The target is an RNA-binding protein containing a Zn ribbon, from Marinitoga.

Target sequence: MKEIKDILYELSSKNNVIKKIMLLDEIKNKISAILDKYNFTSVEVVDIDLKTSTLFLYVENNYIKQEILFKKNKLIKEINNSLQIDRIKSIKFTGGAVR

Starting minibinder sequence: HHLSKRERKALKAIKKLARKIAKFAKKEYRKAKRAGVKKAKRRRKYRRALRSAFRTIRKAVRKKYKNKLLEELVEEEMEELEELFEIEMEEIDQ

All structures here were computed, and the binding outcomes drawn from them are predictions, not measurements.

The first variant carried L17A, in the binder's first helix. The starting design could not be placed reliably on the target, so L17 had no known partners. The variant ranked lower. Its placement was also uncertain, leaving the loss unexplained, and the starting design remained the parent, the best design so far and the base for the next swap.

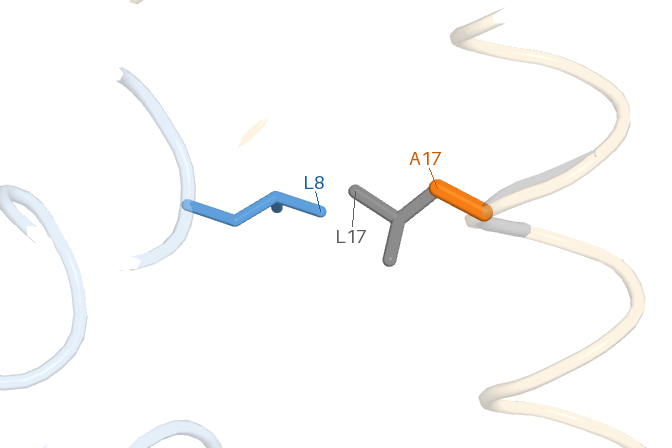
L17A near target L8, with the old binder laid onto the new pose, the old side chain gray, the new one orange and the target residue blue. Throughout, dashed lines are the polar contacts of just the one model drawn; the text goes by what most predictions agree on, which may be fewer bonds.

F24D changed another first-helix residue whose contacts were unknown. Predicted binding was weaker, and the swap was dropped. No dependable binding mode emerged, though putting a charged, helix-disfavoring aspartate in place of an aromatic ring may have cost hydrophobic packing or helix stability.

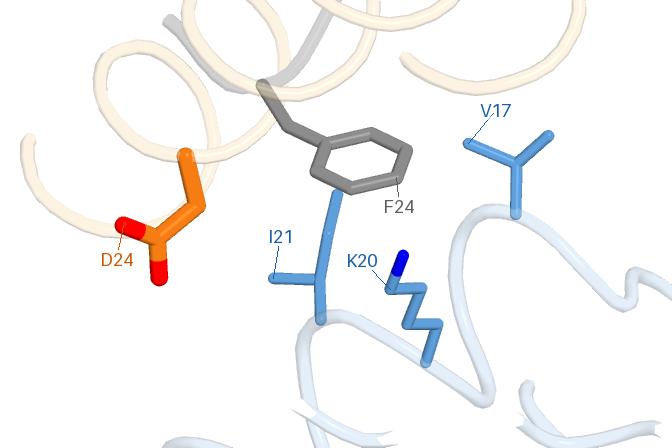
F24D beside target V17, K20 and I21.

In the second helix, K64R exchanged a lysine with no established partner for arginine. This variant ranked higher and became the parent. The binder now had a well-defined position, with R64 lying against target I7 and forming a salt bridge to target E10. Since the charge was unchanged, arginine's longer reach and broader hydrogen-bonding group probably made the difference.

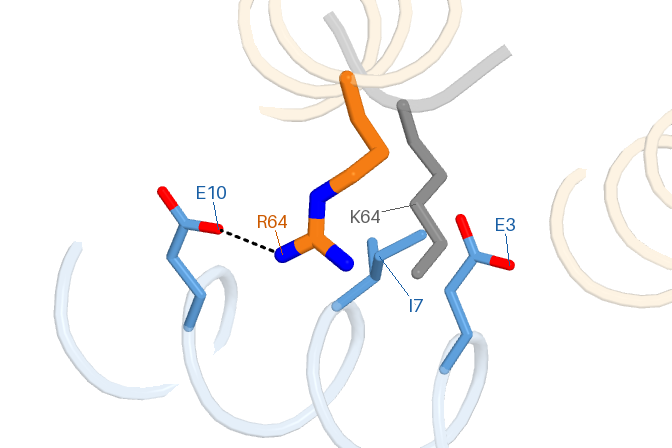
K64R with target E3, I7 and E10.

A53L enlarged a second-helix alanine that rested against target I18. Predicted binding was far weaker, so alanine stayed. The binder could no longer be placed with confidence, suggesting that the surfaces met too closely here to admit leucine.

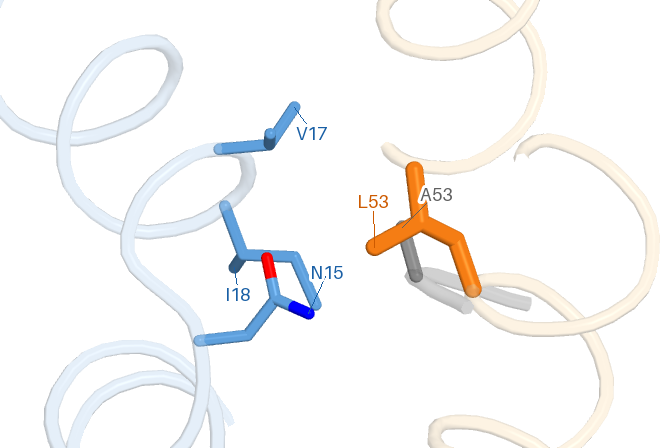
A53L near target N15, V17 and I18.

K9V replaced a first-helix lysine that only grazed target M1 and I4. The ranking was about the same, and the parent was kept. Valine settled against target M1, but this contact at the end of the chain apparently added little.

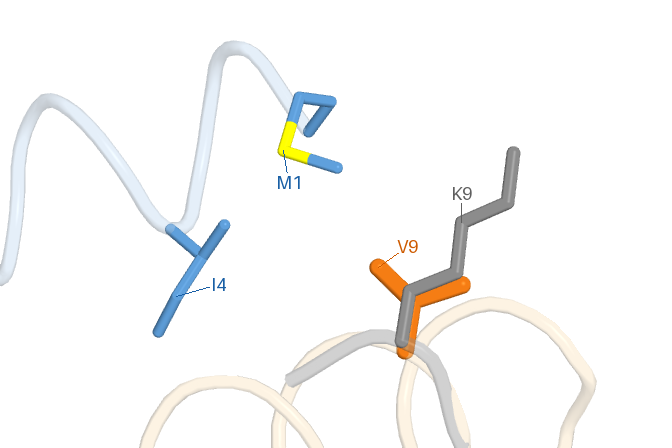
K9V alongside target M1 and I4.

R64L put leucine where arginine had touched target I7 and paired with target E10. The swap was predicted to impair binding and was discarded. Leucine still met I7, but the salt bridge was gone, as was the packing of binder R6 against target E3. Hydrophobic contact alone seemed insufficient here.

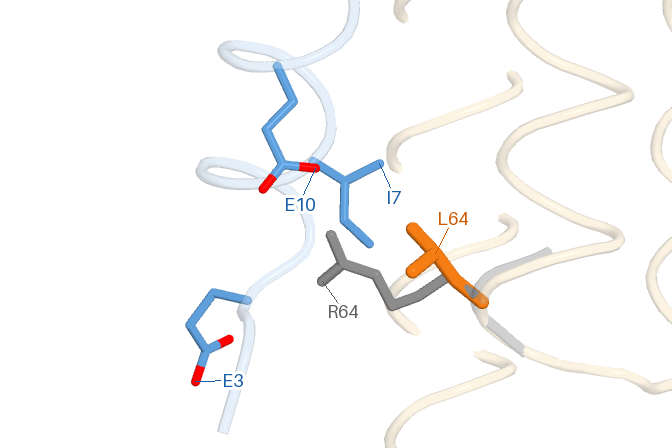
R64L with target E3, I7 and E10.

T56R altered a second-helix threonine nestled against target N15 and I18. The variant ranked far lower and was set aside. It had no reliable placement, perhaps because a long, positive side chain fitted poorly in a close-packed spot near target K14.

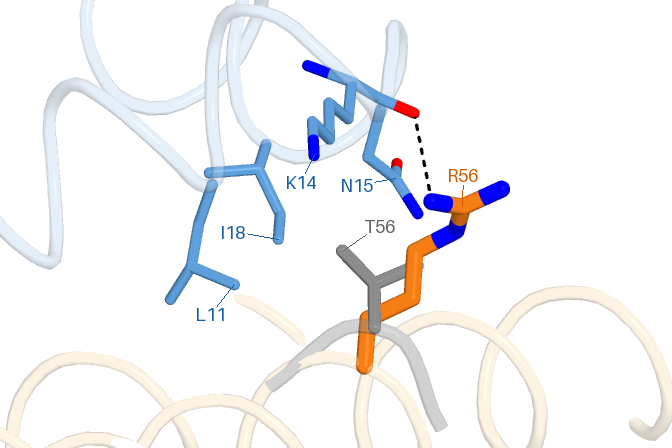
T56R among target L11, K14, N15 and I18.

A10F and F24L came together in the first helix, where A10 had brushed target I4 and F24 had covered target V17, K20 and I21. Predicted binding was essentially unchanged, and neither swap was kept. The binder shifted, with F10 meeting target M1, E3, I4 and I7, and L24 meeting target I21 and D25. Elsewhere, binder I14, E28 and R34 gained contacts while binder R6 and I21 lost some, so gains and losses may have cancelled.

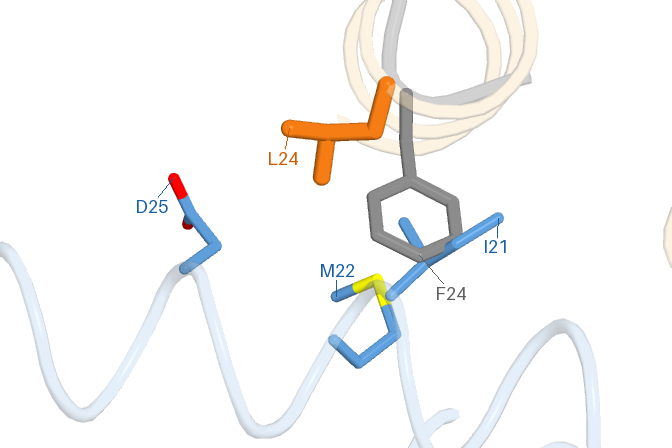
F24L near target I21, M22 and D25, with the old binder laid onto the new pose.

A60V added two methyl groups to a second-helix alanine that touched target L11. It was predicted to improve binding and joined K64R in the parent. Valine contacted both E10 and L11 of the target, probably filling spare room. Binder L17 also reached target I18, T56 reached target K14, and K63 formed a salt bridge with target E10, although binder I57 lost target I18.

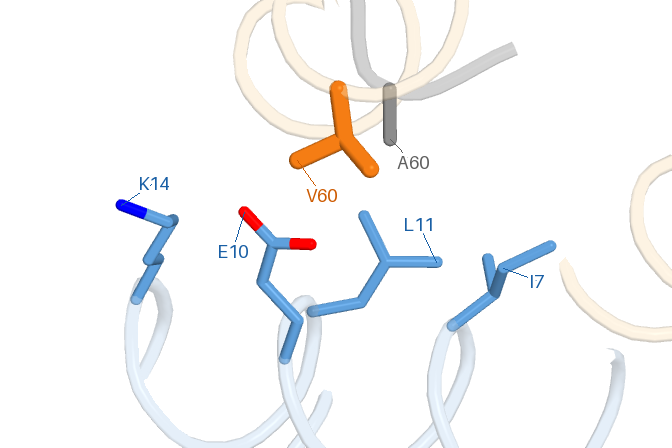
A60V among target I7, E10, L11 and K14.

A49F placed a ring on the second helix where alanine had only skimmed target V17. The variant ranked lower and was dropped. F49 pressed against V17, but binder F24 lost its own contact there, so the new ring may have displaced a more useful one.

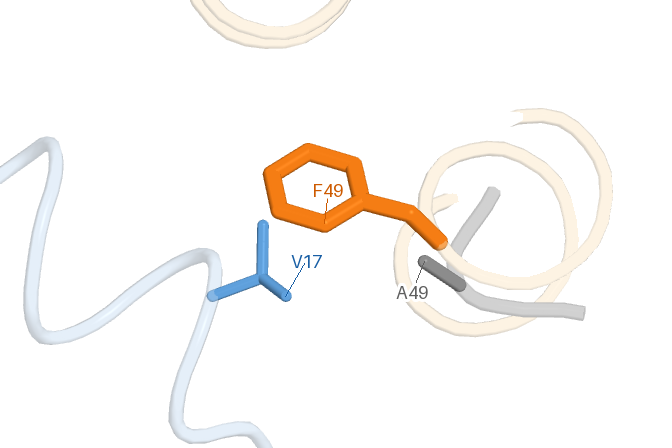
A49F beside target V17.

K63Y replaced a second-helix lysine that paired with target E10 while lying near the like charge of target K14. Predicted binding was much weaker, and lysine was retained. Tyrosine found no lasting partner, suggesting that this position needed a charge to engage the target.

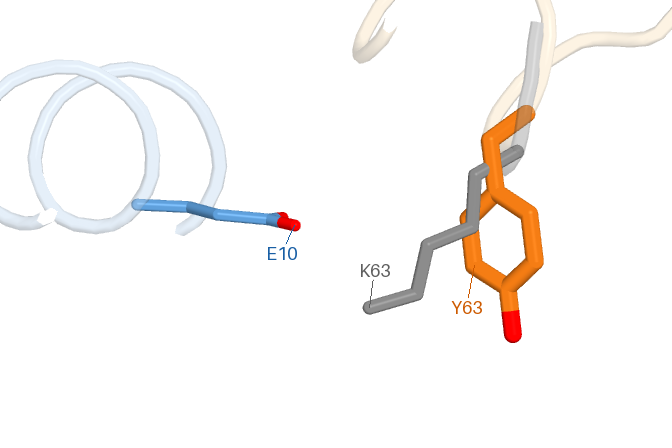
K63Y near target E10.

V60A and R64D changed the valine touching target E10 and L11 and the arginine engaging target I7 and E10. The pair ranked far lower and was rejected. A60 kept only L11, while D64 still touched I7 but brought a negative charge close to E10. Several first-helix contacts also rearranged. Repulsion and reduced packing were both plausible causes, and their shares could not be separated.

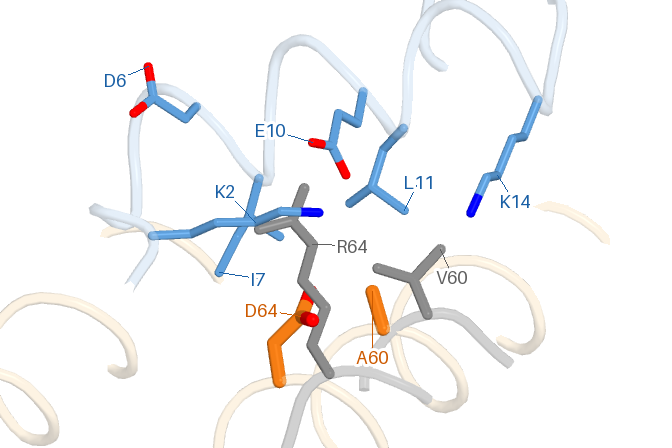
R64D and V60A with target K2, D6, I7, E10, L11 and K14.

A25L, in the first helix, was combined with K66G, in a loop. Neither old residue had a consistent target contact. Predicted binding was stronger, and both swaps entered the parent. L25 reached target V17, G66 made no lasting contact, and binder T56 lost target I18. The added hydrophobic contact may have helped, as may a more flexible loop, but neither swap was tested alone.

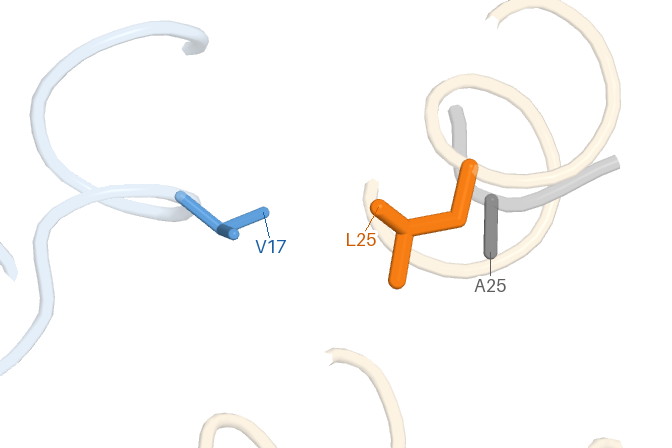
A25L next to target V17.

T56H replaced the threonine that now lay against target K14 and N15. This variant ranked lower, leaving the parent in place. Histidine kept both contacts and added a hydrogen bond to the K14 backbone, so the contacts did not explain the loss. Its ring may have been awkward to accommodate.

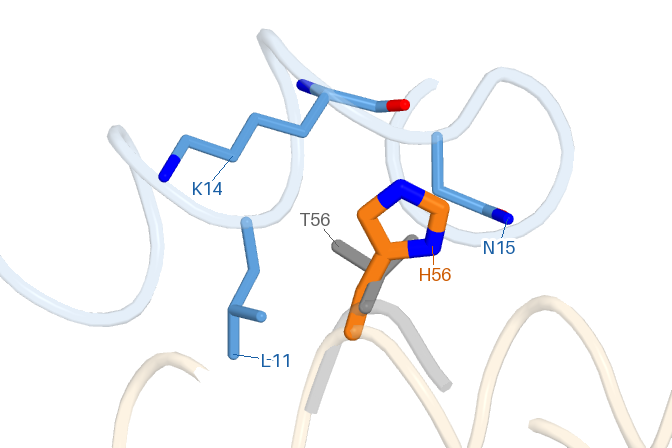
T56H with target L11, K14 and N15.

S52Q and V60H altered two second-helix residues, a serine hydrogen-bonded to target N15 and the valine against target E10 and L11. Together they were predicted to impair binding severely, and neither was carried forward. The binder lost its defined position. Either larger side chain could have crowded the interface.

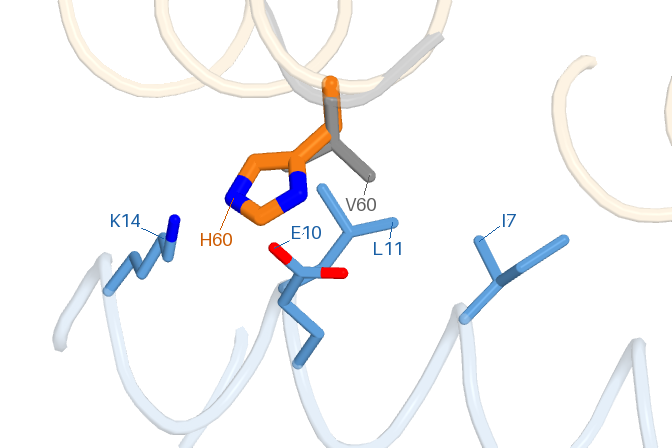
V60H near target I7, E10, L11 and K14, with the variant laid onto the earlier design's pose.

K63E reversed the charge of the lysine that bridged to target E10 and sat near target K14. The variant ranked about level with the parent, which was kept. Glutamate formed a salt bridge with K14 and lay near the like charge of E10. This mirrored arrangement suggested that either charge could serve.

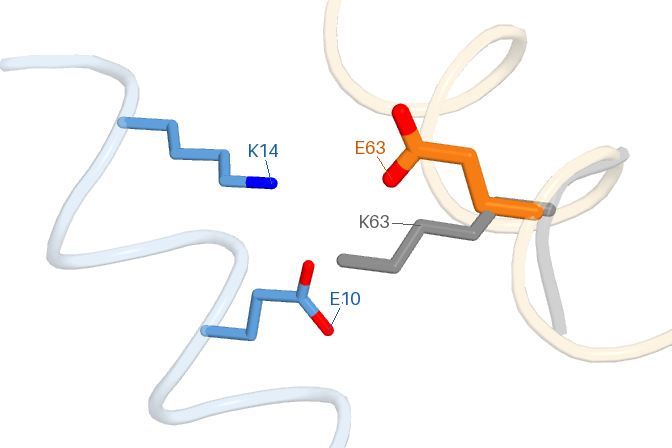
K63E with target E10 and K14.

T56Y introduced a large aromatic ring where threonine touched target K14 and N15. Predicted binding was far weaker, so threonine stayed. Tyrosine preserved both contacts, but binder S52 lost its hydrogen bond to target N15, probably because the added bulk disturbed the neighboring helical turn.

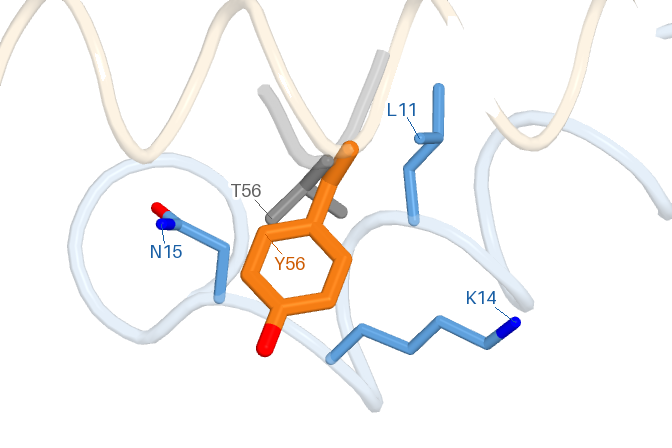
T56Y beside target L11, K14 and N15.

T56A and V60A trimmed the threonine against target K14 and N15 and the valine against target E10 and L11. The variant ranked lower and was not adopted. A56 only grazed target L11 and N15, and A60 retained just L11. A new contact between binder K31 and target V98 apparently did not offset the looser packing, though the loss could not be assigned to one swap.

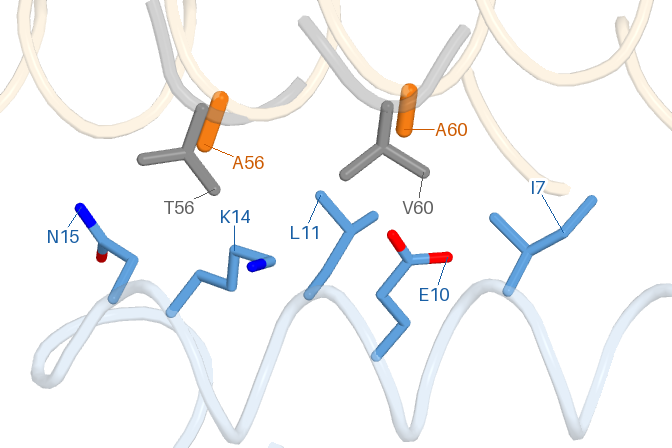
V60A and T56A with target I7, E10, L11, K14 and N15.

The best design overall carried A25L, A60V, K64R and K66G. It ranked far higher than the starting design, and its interface was predicted with confidence.

Final sequence: HHLSKRERKALKAIKKLARKIAKFLKKEYRKAKRAGVKKAKRRRKYRRALRSAFRTIRKVVRKRYGNKLLEELVEEEMEELEELFEIEMEEIDQ

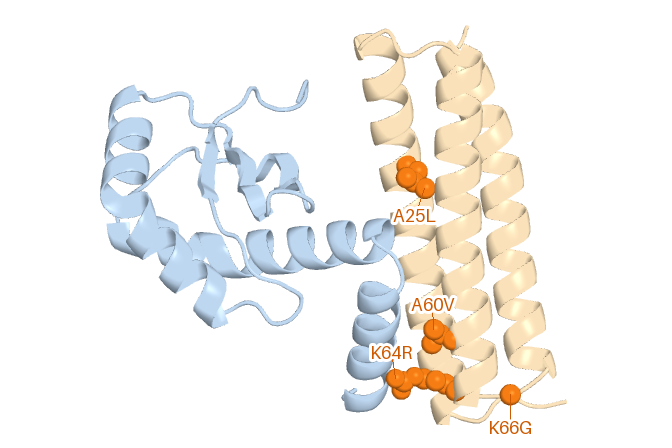
The final complex, with the target pale blue, the binder pale orange and side chains that differ from the start as orange spheres.

The predictions favored two binder helices covering the target's hydrophobic stripe of I4, I7, L11, V17, I18 and I21. On the first helix, nonpolar A13, L17, I21, F24 and L25 supplied the packing, flanked by salt bridges from R6 to target E3 and from K20 to target D25.

On the second helix, fit appeared to matter most. The favored binder had serine at 52 to hydrogen-bond with target N15, a small alanine at 53, and compact, branched threonine and valine at 56 and 60, with I57 against target L11 and Y65 against target E3 and I7. Arginine was preferred at 64, where it combined packing with a salt bridge to target E10, while 63 accepted either lysine or glutamate.

The predictions disfavored bulky side chains at binder positions 49, 53 and 56, aspartate at 24, and the uncharged replacements tried at 63 and 64. Paired swaps that shrank 56 and 60, enlarged 52 and 60, or shrank 60 while making 64 acidic also ranked lower. Extra contacts alone did not ensure stronger predicted binding, especially when existing ones were lost.